Substitutions in an antibody Fv modelled against a putative bacterial nickel-responsive regulator

The starting design was an antibody Fv that sat across two helices of a putative bacterial nickel-responsive regulator and the adjoining loops and strand. All reported effects on binding, like the structures themselves, were computed rather than measured. Numbering is sequential along each chain.

Target sequence: MAKLLRFGVSAEEDLVKEFDEIIKAAGYTNRSEALRDLMREFVLERKAHQEGNITIGTITVLYDHKRRKLANRLVDYQHLHNECITATMHIHVDKRLCMEVLAVKGEISKIKEIASHIGSEKGVFLSKLTIAKVWKEYKK

Starting design: VH: EVQLLESGGGLVQPGGSLRLSCAASGFTFNNRNESWVRQAPGKGLEWVSAINQNVGITYYADSVKGRFTISRDNSKNTLYLQMNSLRAEDTAVYYCAKDEFDGDYWGQGTLVTVSS VL: DIQMTQSPSSLSASVGDRVTITCRASQSIGDFLNWYQQKPGKAPKLLIYAADSLESGVPSRFSGSGSGTDFTLTISSLQPEDFATYYCQQDIELFPQTFGQGTKVEIK

Computed backbone of the complex, before any changes:
Amino acid sequence: MAKLLRFGVSAEEDLVKEFDEIIKAAGYTNRSEALRDLMREFVLERKAHQEGNITIGTITVLYDHKRRKLANRLVDYQHLHNECITATMHIHVDKRLCMEVLAVKGEISKIKEIASHIGSEKGVFLSKLTIAKVWKEYKK
Amino acid sequence: EVQLLESGGGLVQPGGSLRLSCAASGFTFNNRNESWVRQAPGKGLEWVSAINQNVGITYYADSVKGRFTISRDNSKNTLYLQMNSLRAEDTAVYYCAKDEFDGDYWGQGTLVTVSS
Amino acid sequence: DIQMTQSPSSLSASVGDRVTITCRASQSIGDFLNWYQQKPGKAPKLLIYAADSLESGVPSRFSGSGSGTDFTLTISSLQPEDFATYYCQQDIELFPQTFGQGTKVEIK
Repeated sequence: MAKLLRFGVSAEEDLVKEFDEIIKAAGYTNRSEALRDLMREFVLERKAHQEGNITIGTITVLYDHKRRKLANRLVDYQHLHNECITATMHIHVDKRLCMEVLAVKGEISKIKEIASHIGSEKGVFLSKLTIAKVWKEYKK
Repeated sequence: EVQLLESGGGLVQPGGSLRLSCAASGFTFNNRNESWVRQAPGKGLEWVSAINQNVGITYYADSVKGRFTISRDNSKNTLYLQMNSLRAEDTAVYYCAKDEFDGDYWGQGTLVTVSS
Repeated sequence: DIQMTQSPSSLSASVGDRVTITCRASQSIGDFLNWYQQKPGKAPKLLIYAADSLESGVPSRFSGSGSGTDFTLTISSLQPEDFATYYCQQDIELFPQTFGQGTKVEIK
């Protein structure tokens, strides 16, 4: 059994009340159990962002396709980085709004740069990077 | 309309420290790039640092790496630049800049003077 | 890194003149080029993005052209308020940002 450390947390009363209601609905038996899961998720996420690792993930792009030159500039930029962008899915949300999902594989620093650059284009609402980490352990 | 206001500049001796702040008012997207750009007296624009908090990445110009730290406080919608080990060549007006959905926004700048 | 070279470094012109400023990139940047105007004591202001797209609120006397390595900012009829320094900036590599050295436009 892992050795436990106890510590205290200060938080806004309304935040804690809302948190307690949500974790109860999610099936947690107590606040400590939920906090431990949140801490594990945070640690794993930050380890996935370490330099030098080859990472698999997606970039979700939400943009105004009526913005002059935007769609073409996004396509041009993706072509410049086709070594990291393995697939794309284009989704028409409505008359103005398009969503693209880019499947990416490469060094995390390069993937972050791609997401950041796309997010800087005028007319882009969202450029969200989601990291997938493939566990090396087997299935056998 | 988005407005950016820098603060925290002043006179400091070489080796000293300052923290610059850039408070944003109006609607802003938290998932976009924010930058510090500086301009030495009579000189051109020089990029210093950038952050994209949503993506979780920071960038620094080689001239400031290891001495400057960019950060932001999402609850206050405020960008910071912690400047340590200041040198005379860091003397400049420091601008914060933020890209937004419909345009680029710049503050009016805050002067940092590093002098013995 | 991508180097941006502007010319001329300064010029003088009269109100009503057509003014042309050039910018050259050390390698192809497609249309990933912006133009900024900076008046004395003021922050830079974006004029043109994507080489030829006018930012909202910018007078139509400003125009941009070019792609690849060679770009031009044109002011078709110079006005007194156009006294400023103009910078080109590439954004095909977003960081580090790379600016040209600037072109100072003085009105006679």

The heavy chain covered the target from Lys112 to Phe125. The light chain set aspartates against basic target residues Arg68, Lys69 and Arg73, and nonpolar side chains against Tyr77, Leu80 and His117. This design was the first lead.

The first candidate was heavy p.Tyr59Ser + p.Phe101Leu. Tyr59 had grazed target Glu113, while Phe101 had packed against target Gly123, Val124 and Phe125 and shared a backbone hydrogen bond with Gly123. Predicted binding stayed put. Ser59 made no steady contact and Leu101 retained only Phe125, while light Tyr49 gained a hydrogen bond to target Arg67, which may have compensated.

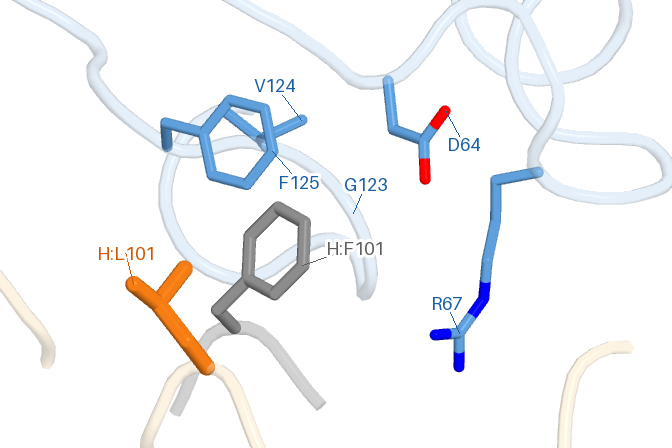
Heavy p.Phe101Leu near target Gly123, Val124 and Phe125, with the old side chain gray, the new one orange and target residues blue. Throughout, dashed lines are the polar contacts of just the one model drawn; the text follows the consensus of the predictions, so the two can differ.

In heavy p.Phe29Tyr + light p.Leu94Phe, Phe29 had lacked steady contact and Leu94 had rested on target His117. With the binder so modified, computed affinity held steady. Phe94 reached target Ser120 as well as His117, and Tyr29 brushed target Phe125. The larger ring apparently fitted without evident benefit.

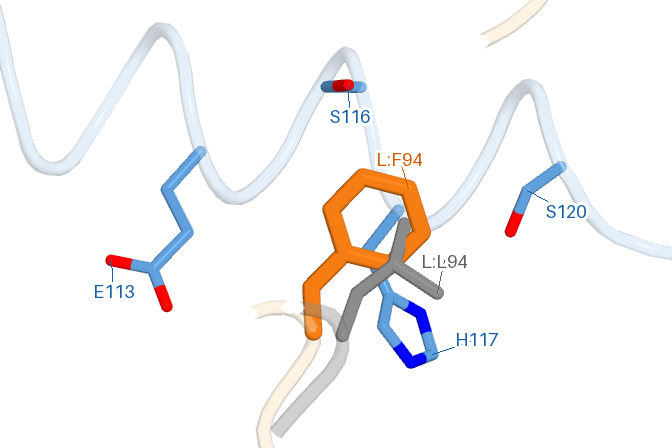
Light p.Leu94Phe near target His117 and Ser120.

Heavy p.Asn52Asp + p.Asp102Arg replaced residues that had only skimmed target Ser116 and Arg67, respectively. Predicted affinity was far lower than that of the current lead. No reliable pose emerged, although repulsion between the new arginine and target Arg67 was a plausible cause.

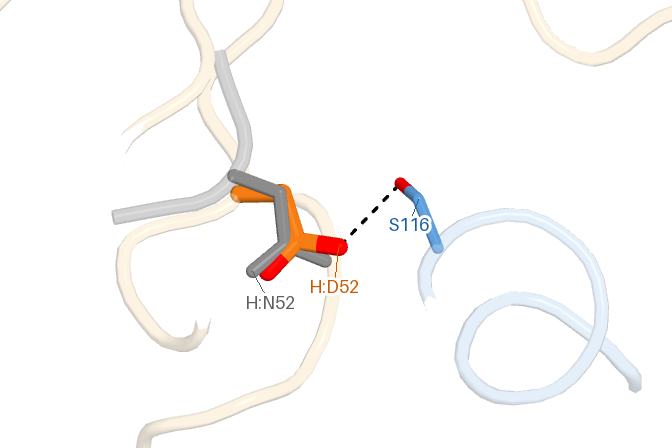
Heavy p.Asn52Asp near target Ser116.

Heavy p.Phe101Tyr + light p.Tyr49Glu added a hydroxyl to the ring lying against target Gly123 to Phe125 and replaced a framework tyrosine that grazed target Arg67. Here, modelled binding got much worse. The Fv could not be placed confidently; either a poorly accommodated hydroxyl or the lost tyrosine could have been responsible.

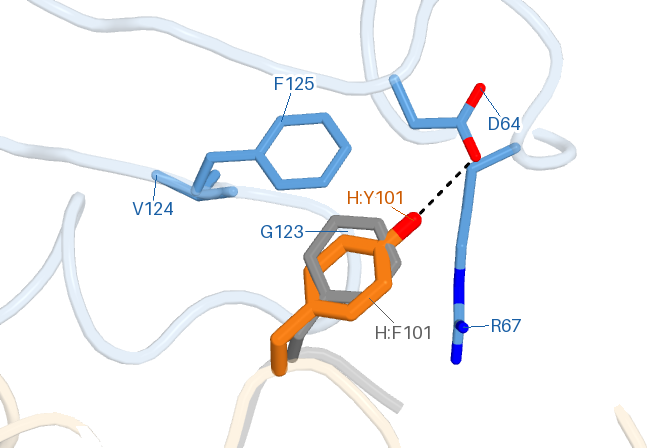
Heavy p.Phe101Tyr near target Gly123, Val124 and Phe125.

Heavy p.Asp104Leu + light p.Asp52Glu altered salt-bridging residues: Asp104 had paired with target Lys122, and Asp52 with target Arg68 and Lys69. Set against the current lead, predicted affinity came out far behind. The pose was uncertain. Leucine could not pair with lysine, and the longer glutamate may have misplaced its charge.

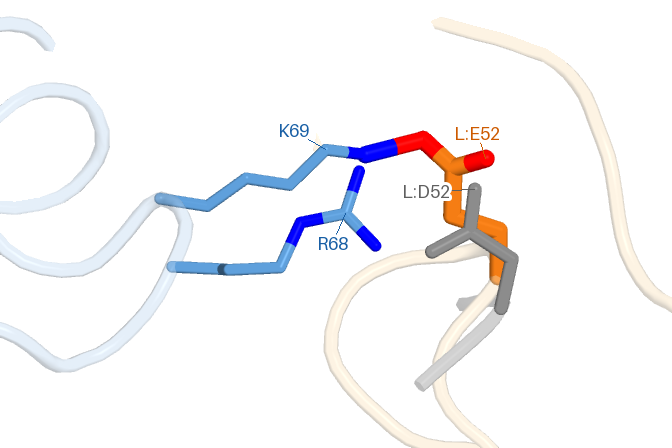
Light p.Asp52Glu near target Arg68 and Lys69.

Heavy p.Val55Ala + p.Asp104Leu shortened a valine packed against target Lys112 and Ala115 and again removed the partner of target Lys122. The model indicated severely impaired binding and gave no dependable pose. The recurrence of p.Asp104Leu cast suspicion on the lost charge, but that substitution was never tested alone.

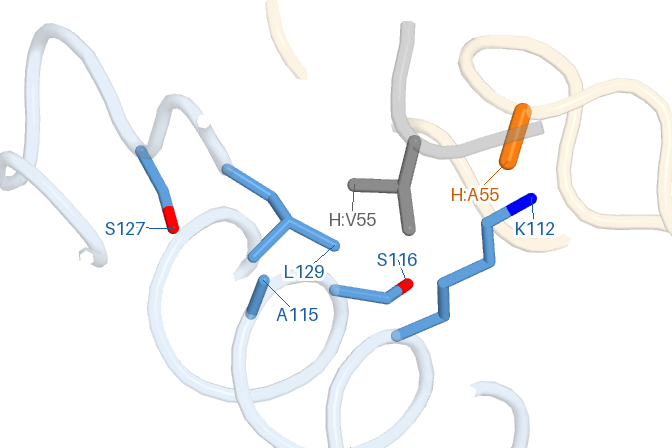
Heavy p.Val55Ala near target Lys112 and Ala115.

In heavy p.Arg32Asp + p.Gly56Glu, Arg32 had hydrogen bonded to the backbone of target Gly119, Glu121 and Val124, and the Gly56 backbone to target Lys112. Predicted binding went down sharply, leaving no settled pose. Aspartate lacked arginine's reach and its donors for backbone carbonyls, and a side chain at position 56 may have strained the loop.

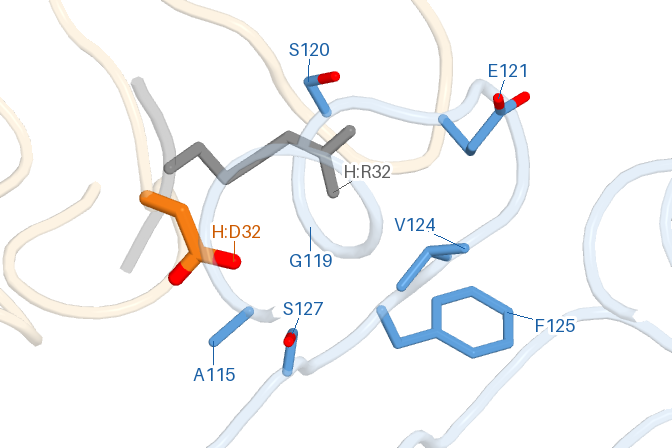
Heavy p.Arg32Asp near target Gly119, Glu121 and Val124.

Heavy p.Phe101Ser + light p.Ile92Leu changed the ring beside target Phe125 and an isoleucine that packed against target Leu80 and bonded through its backbone to target His117. With these substitutions, computed affinity fell. No trustworthy pose was obtained. Serine probably offered too little nonpolar surface, though leucine's different branching could also have contributed.

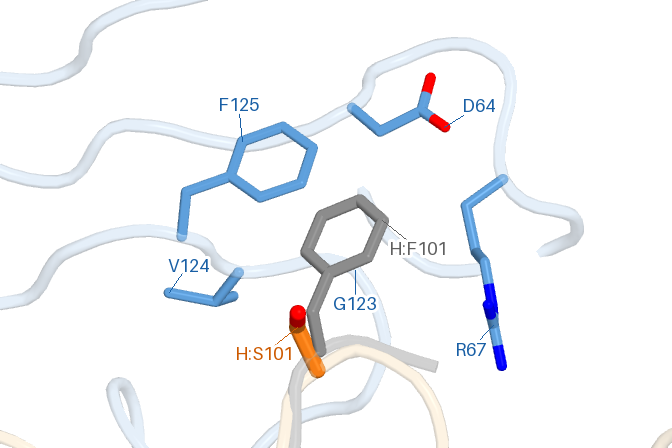
Heavy p.Phe101Ser near target Gly123, Val124 and Phe125.

Heavy p.Asp102Gly + light p.Leu94Phe revisited the residues beside target Arg67 and His117, respectively. Expected affinity was far lower than the current lead's, and the placement was unreliable. Because Phe94 had been tolerated earlier, Gly102 was the likelier cause, perhaps through lost negative charge or a looser CDR-H3 loop.

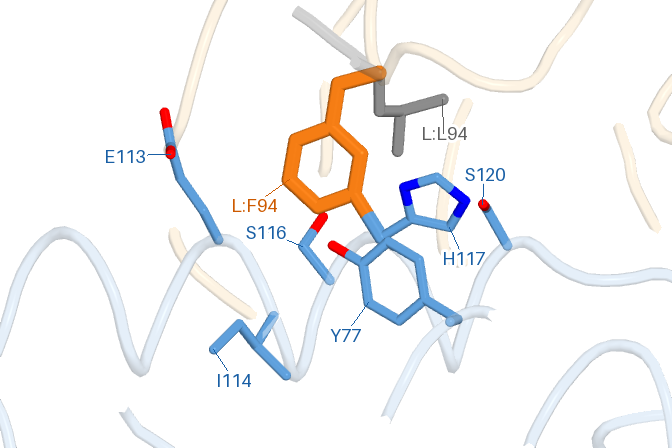
Light p.Leu94Phe near target Ser116, His117 and Ser120.

In heavy p.Phe101Val + light p.Phe95Asn, Phe101 had lain along target Gly123 to Phe125, and Phe95 had just reached target Ser116. For this pair, predicted binding got better, and the candidate became the current lead. Val101 kept the backbone bond to Gly123 and packing against Gly123 and Phe125; Asn95 made no steady contact. Heavy Arg32 gained packing against target Ser120 and light Tyr49 bonded to target Arg67, while losses included the salt bridge from light Asp91 to target Arg73. Compact valine may have let the Fv settle differently, but neither substitution could be credited alone.

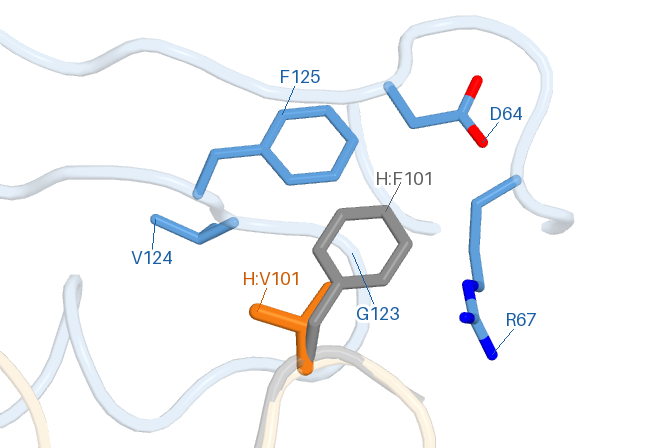
Heavy p.Phe101Val near target Gly123, Val124 and Phe125.

On this new background, heavy p.Arg32Tyr + light p.Asp31Glu replaced the arginine bonded to the target backbone around Ser120 and an aspartate salt-bridged to target Lys69 and Arg73. Modelled affinity came out well behind the current lead's, without a credible pose. Tyrosine presumably could not reproduce arginine's hydrogen bonding, and glutamate may have fitted less well than aspartate.

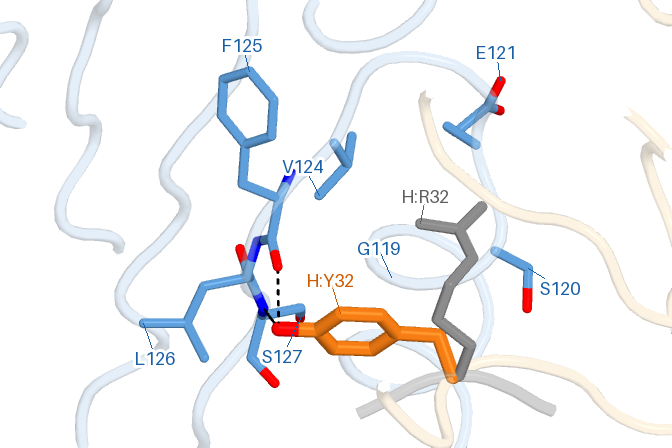
Heavy p.Arg32Tyr near target Gly119, Ser120, Glu121 and Val124.

Heavy p.Gly56Asn + light p.Asp31Gln changed the glycine bonded to target Lys112 and that same aspartate. The prediction was greatly impaired binding. Asn56 only grazed the target, and Gln31 kept its backbone bond to target Arg73 but no salt bridges. Heavy Val101 also lost its bond to target Gly123. Both the missing charge and an altered CDR-H2 loop probably mattered.

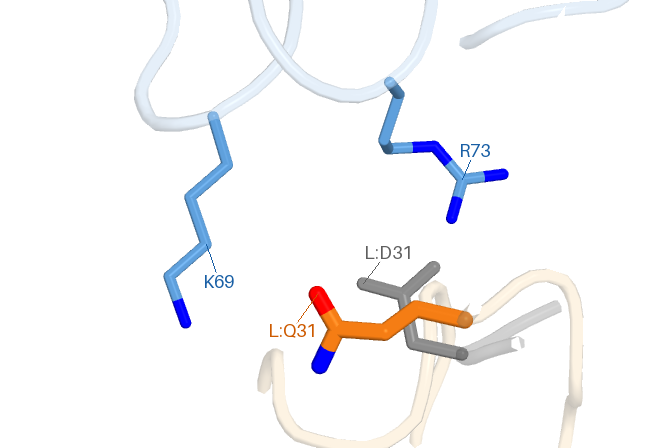
Light p.Asp31Gln near target Lys69 and Arg73.

In light p.Tyr49Gln + p.Leu94Lys, Tyr49 had bonded to target Arg67 and packed against target Lys122, and Leu94 had covered target His117. Computed binding went down. Gln49 kept Lys122 but lost Arg67, while Lys94 kept His117 and bonded to target Ser120. Salt bridges appeared elsewhere, so contacts did not readily explain the decline; added positive charge near a basic surface was one possibility.

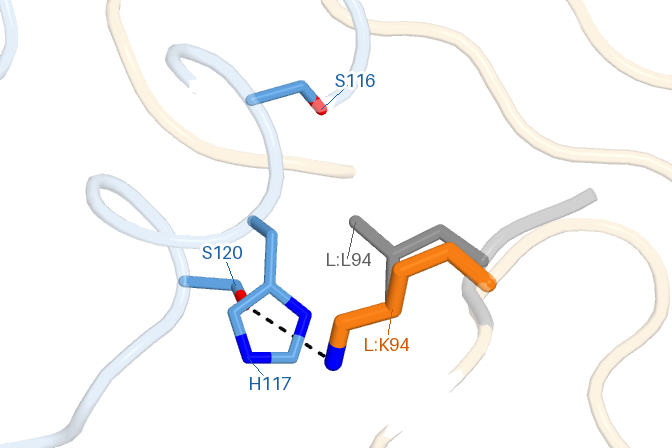
Light p.Leu94Lys near target His117 and Ser120.

Heavy p.Val55Leu + p.Asp99Lys replaced the valine against target Lys112 and Ala115 and an aspartate resting on target Ser120. Through these changes, predicted affinity held steady. Leu55 packed against target Ala115, Ser116 and Leu129 and took over the backbone bond to Lys112 from heavy Gly56. Lys99 scarcely reached Ser120, and light Glu55 paired with target Lys122. Gains and losses may have cancelled.

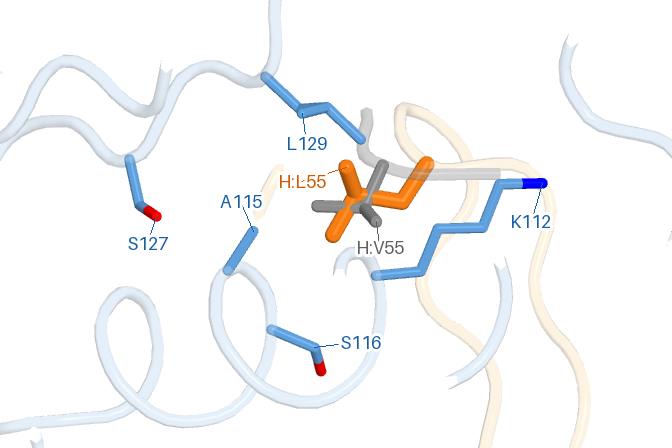
Heavy p.Val55Leu near target Lys112, Ala115, Ser116 and Leu129.

In heavy p.Val55Ile + light p.Gly30Leu, Val55 had packed against target Lys112 and Ala115, and Gly30 had made no steady contact. Predicted affinity was higher than the current lead's, and both substitutions were kept. Ile55 retained valine's partners, while Leu30 newly packed against target Leu80. That hydrophobic contact was a plausible source of the gain, although it was not isolated.

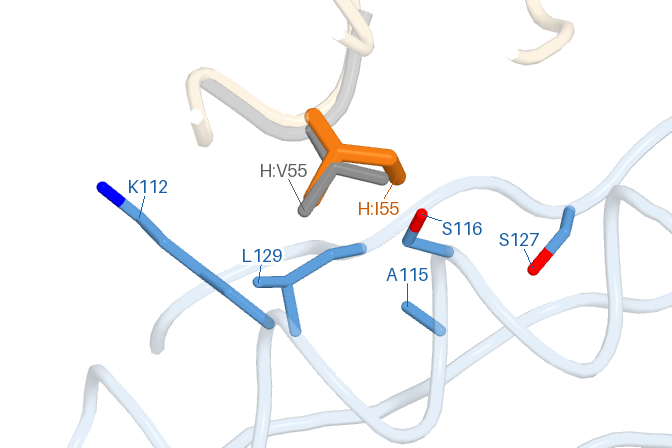
Heavy p.Val55Ile near target Lys112 and Ala115.

The best design overall therefore carried heavy p.Val55Ile + p.Phe101Val and light p.Gly30Leu + p.Phe95Asn. Its predicted binding was far better than that of the start, with moderate confidence in the interface.

Final design: VH: EVQLLESGGGLVQPGGSLRLSCAASGFTFNNRNESWVRQAPGKGLEWVSAINQNIGITYYADSVKGRFTISRDNSKNTLYLQMNSLRAEDTAVYYCAKDEVDGDYWGQGTLVTVSS VL: DIQMTQSPSSLSASVGDRVTITCRASQSILDFLNWYQQKPGKAPKLLIYAADSLESGVPSRFSGSGSGTDFTLTISSLQPEDFATYYCQQDIELNPQTFGQGTKVEIK

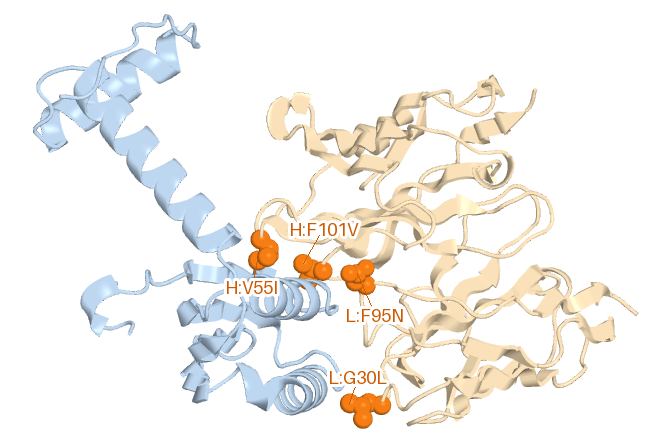
The whole final complex, with the target pale blue, the binder pale orange and side chains that differ from the start as orange spheres.

Although substitutions were always tested in pairs, the predictions favored a consistent pattern. On the heavy chain, they favored Arg32 bonding to the target backbone from Gly119 to Val124, a branched aliphatic residue at 55 against target Lys112 and Ala115, glycine at 56, and a compact nonpolar residue at 101 against target Gly123 and Phe125. On the light chain, they favored aspartates at 31 and 52 facing target Arg68, Lys69 and Arg73, Tyr49 reaching target Arg67, and nonpolar residues at 30, 32, 92 and 94 covering target Tyr77, Leu80 and His117. The changes to avoid, on this evidence, were replacing heavy Arg32 or Gly56, putting a polar group at heavy 101, lengthening or neutralizing those light-chain aspartates, and removing heavy Asp102 or Asp104, even though neither made a steady contact in the final model.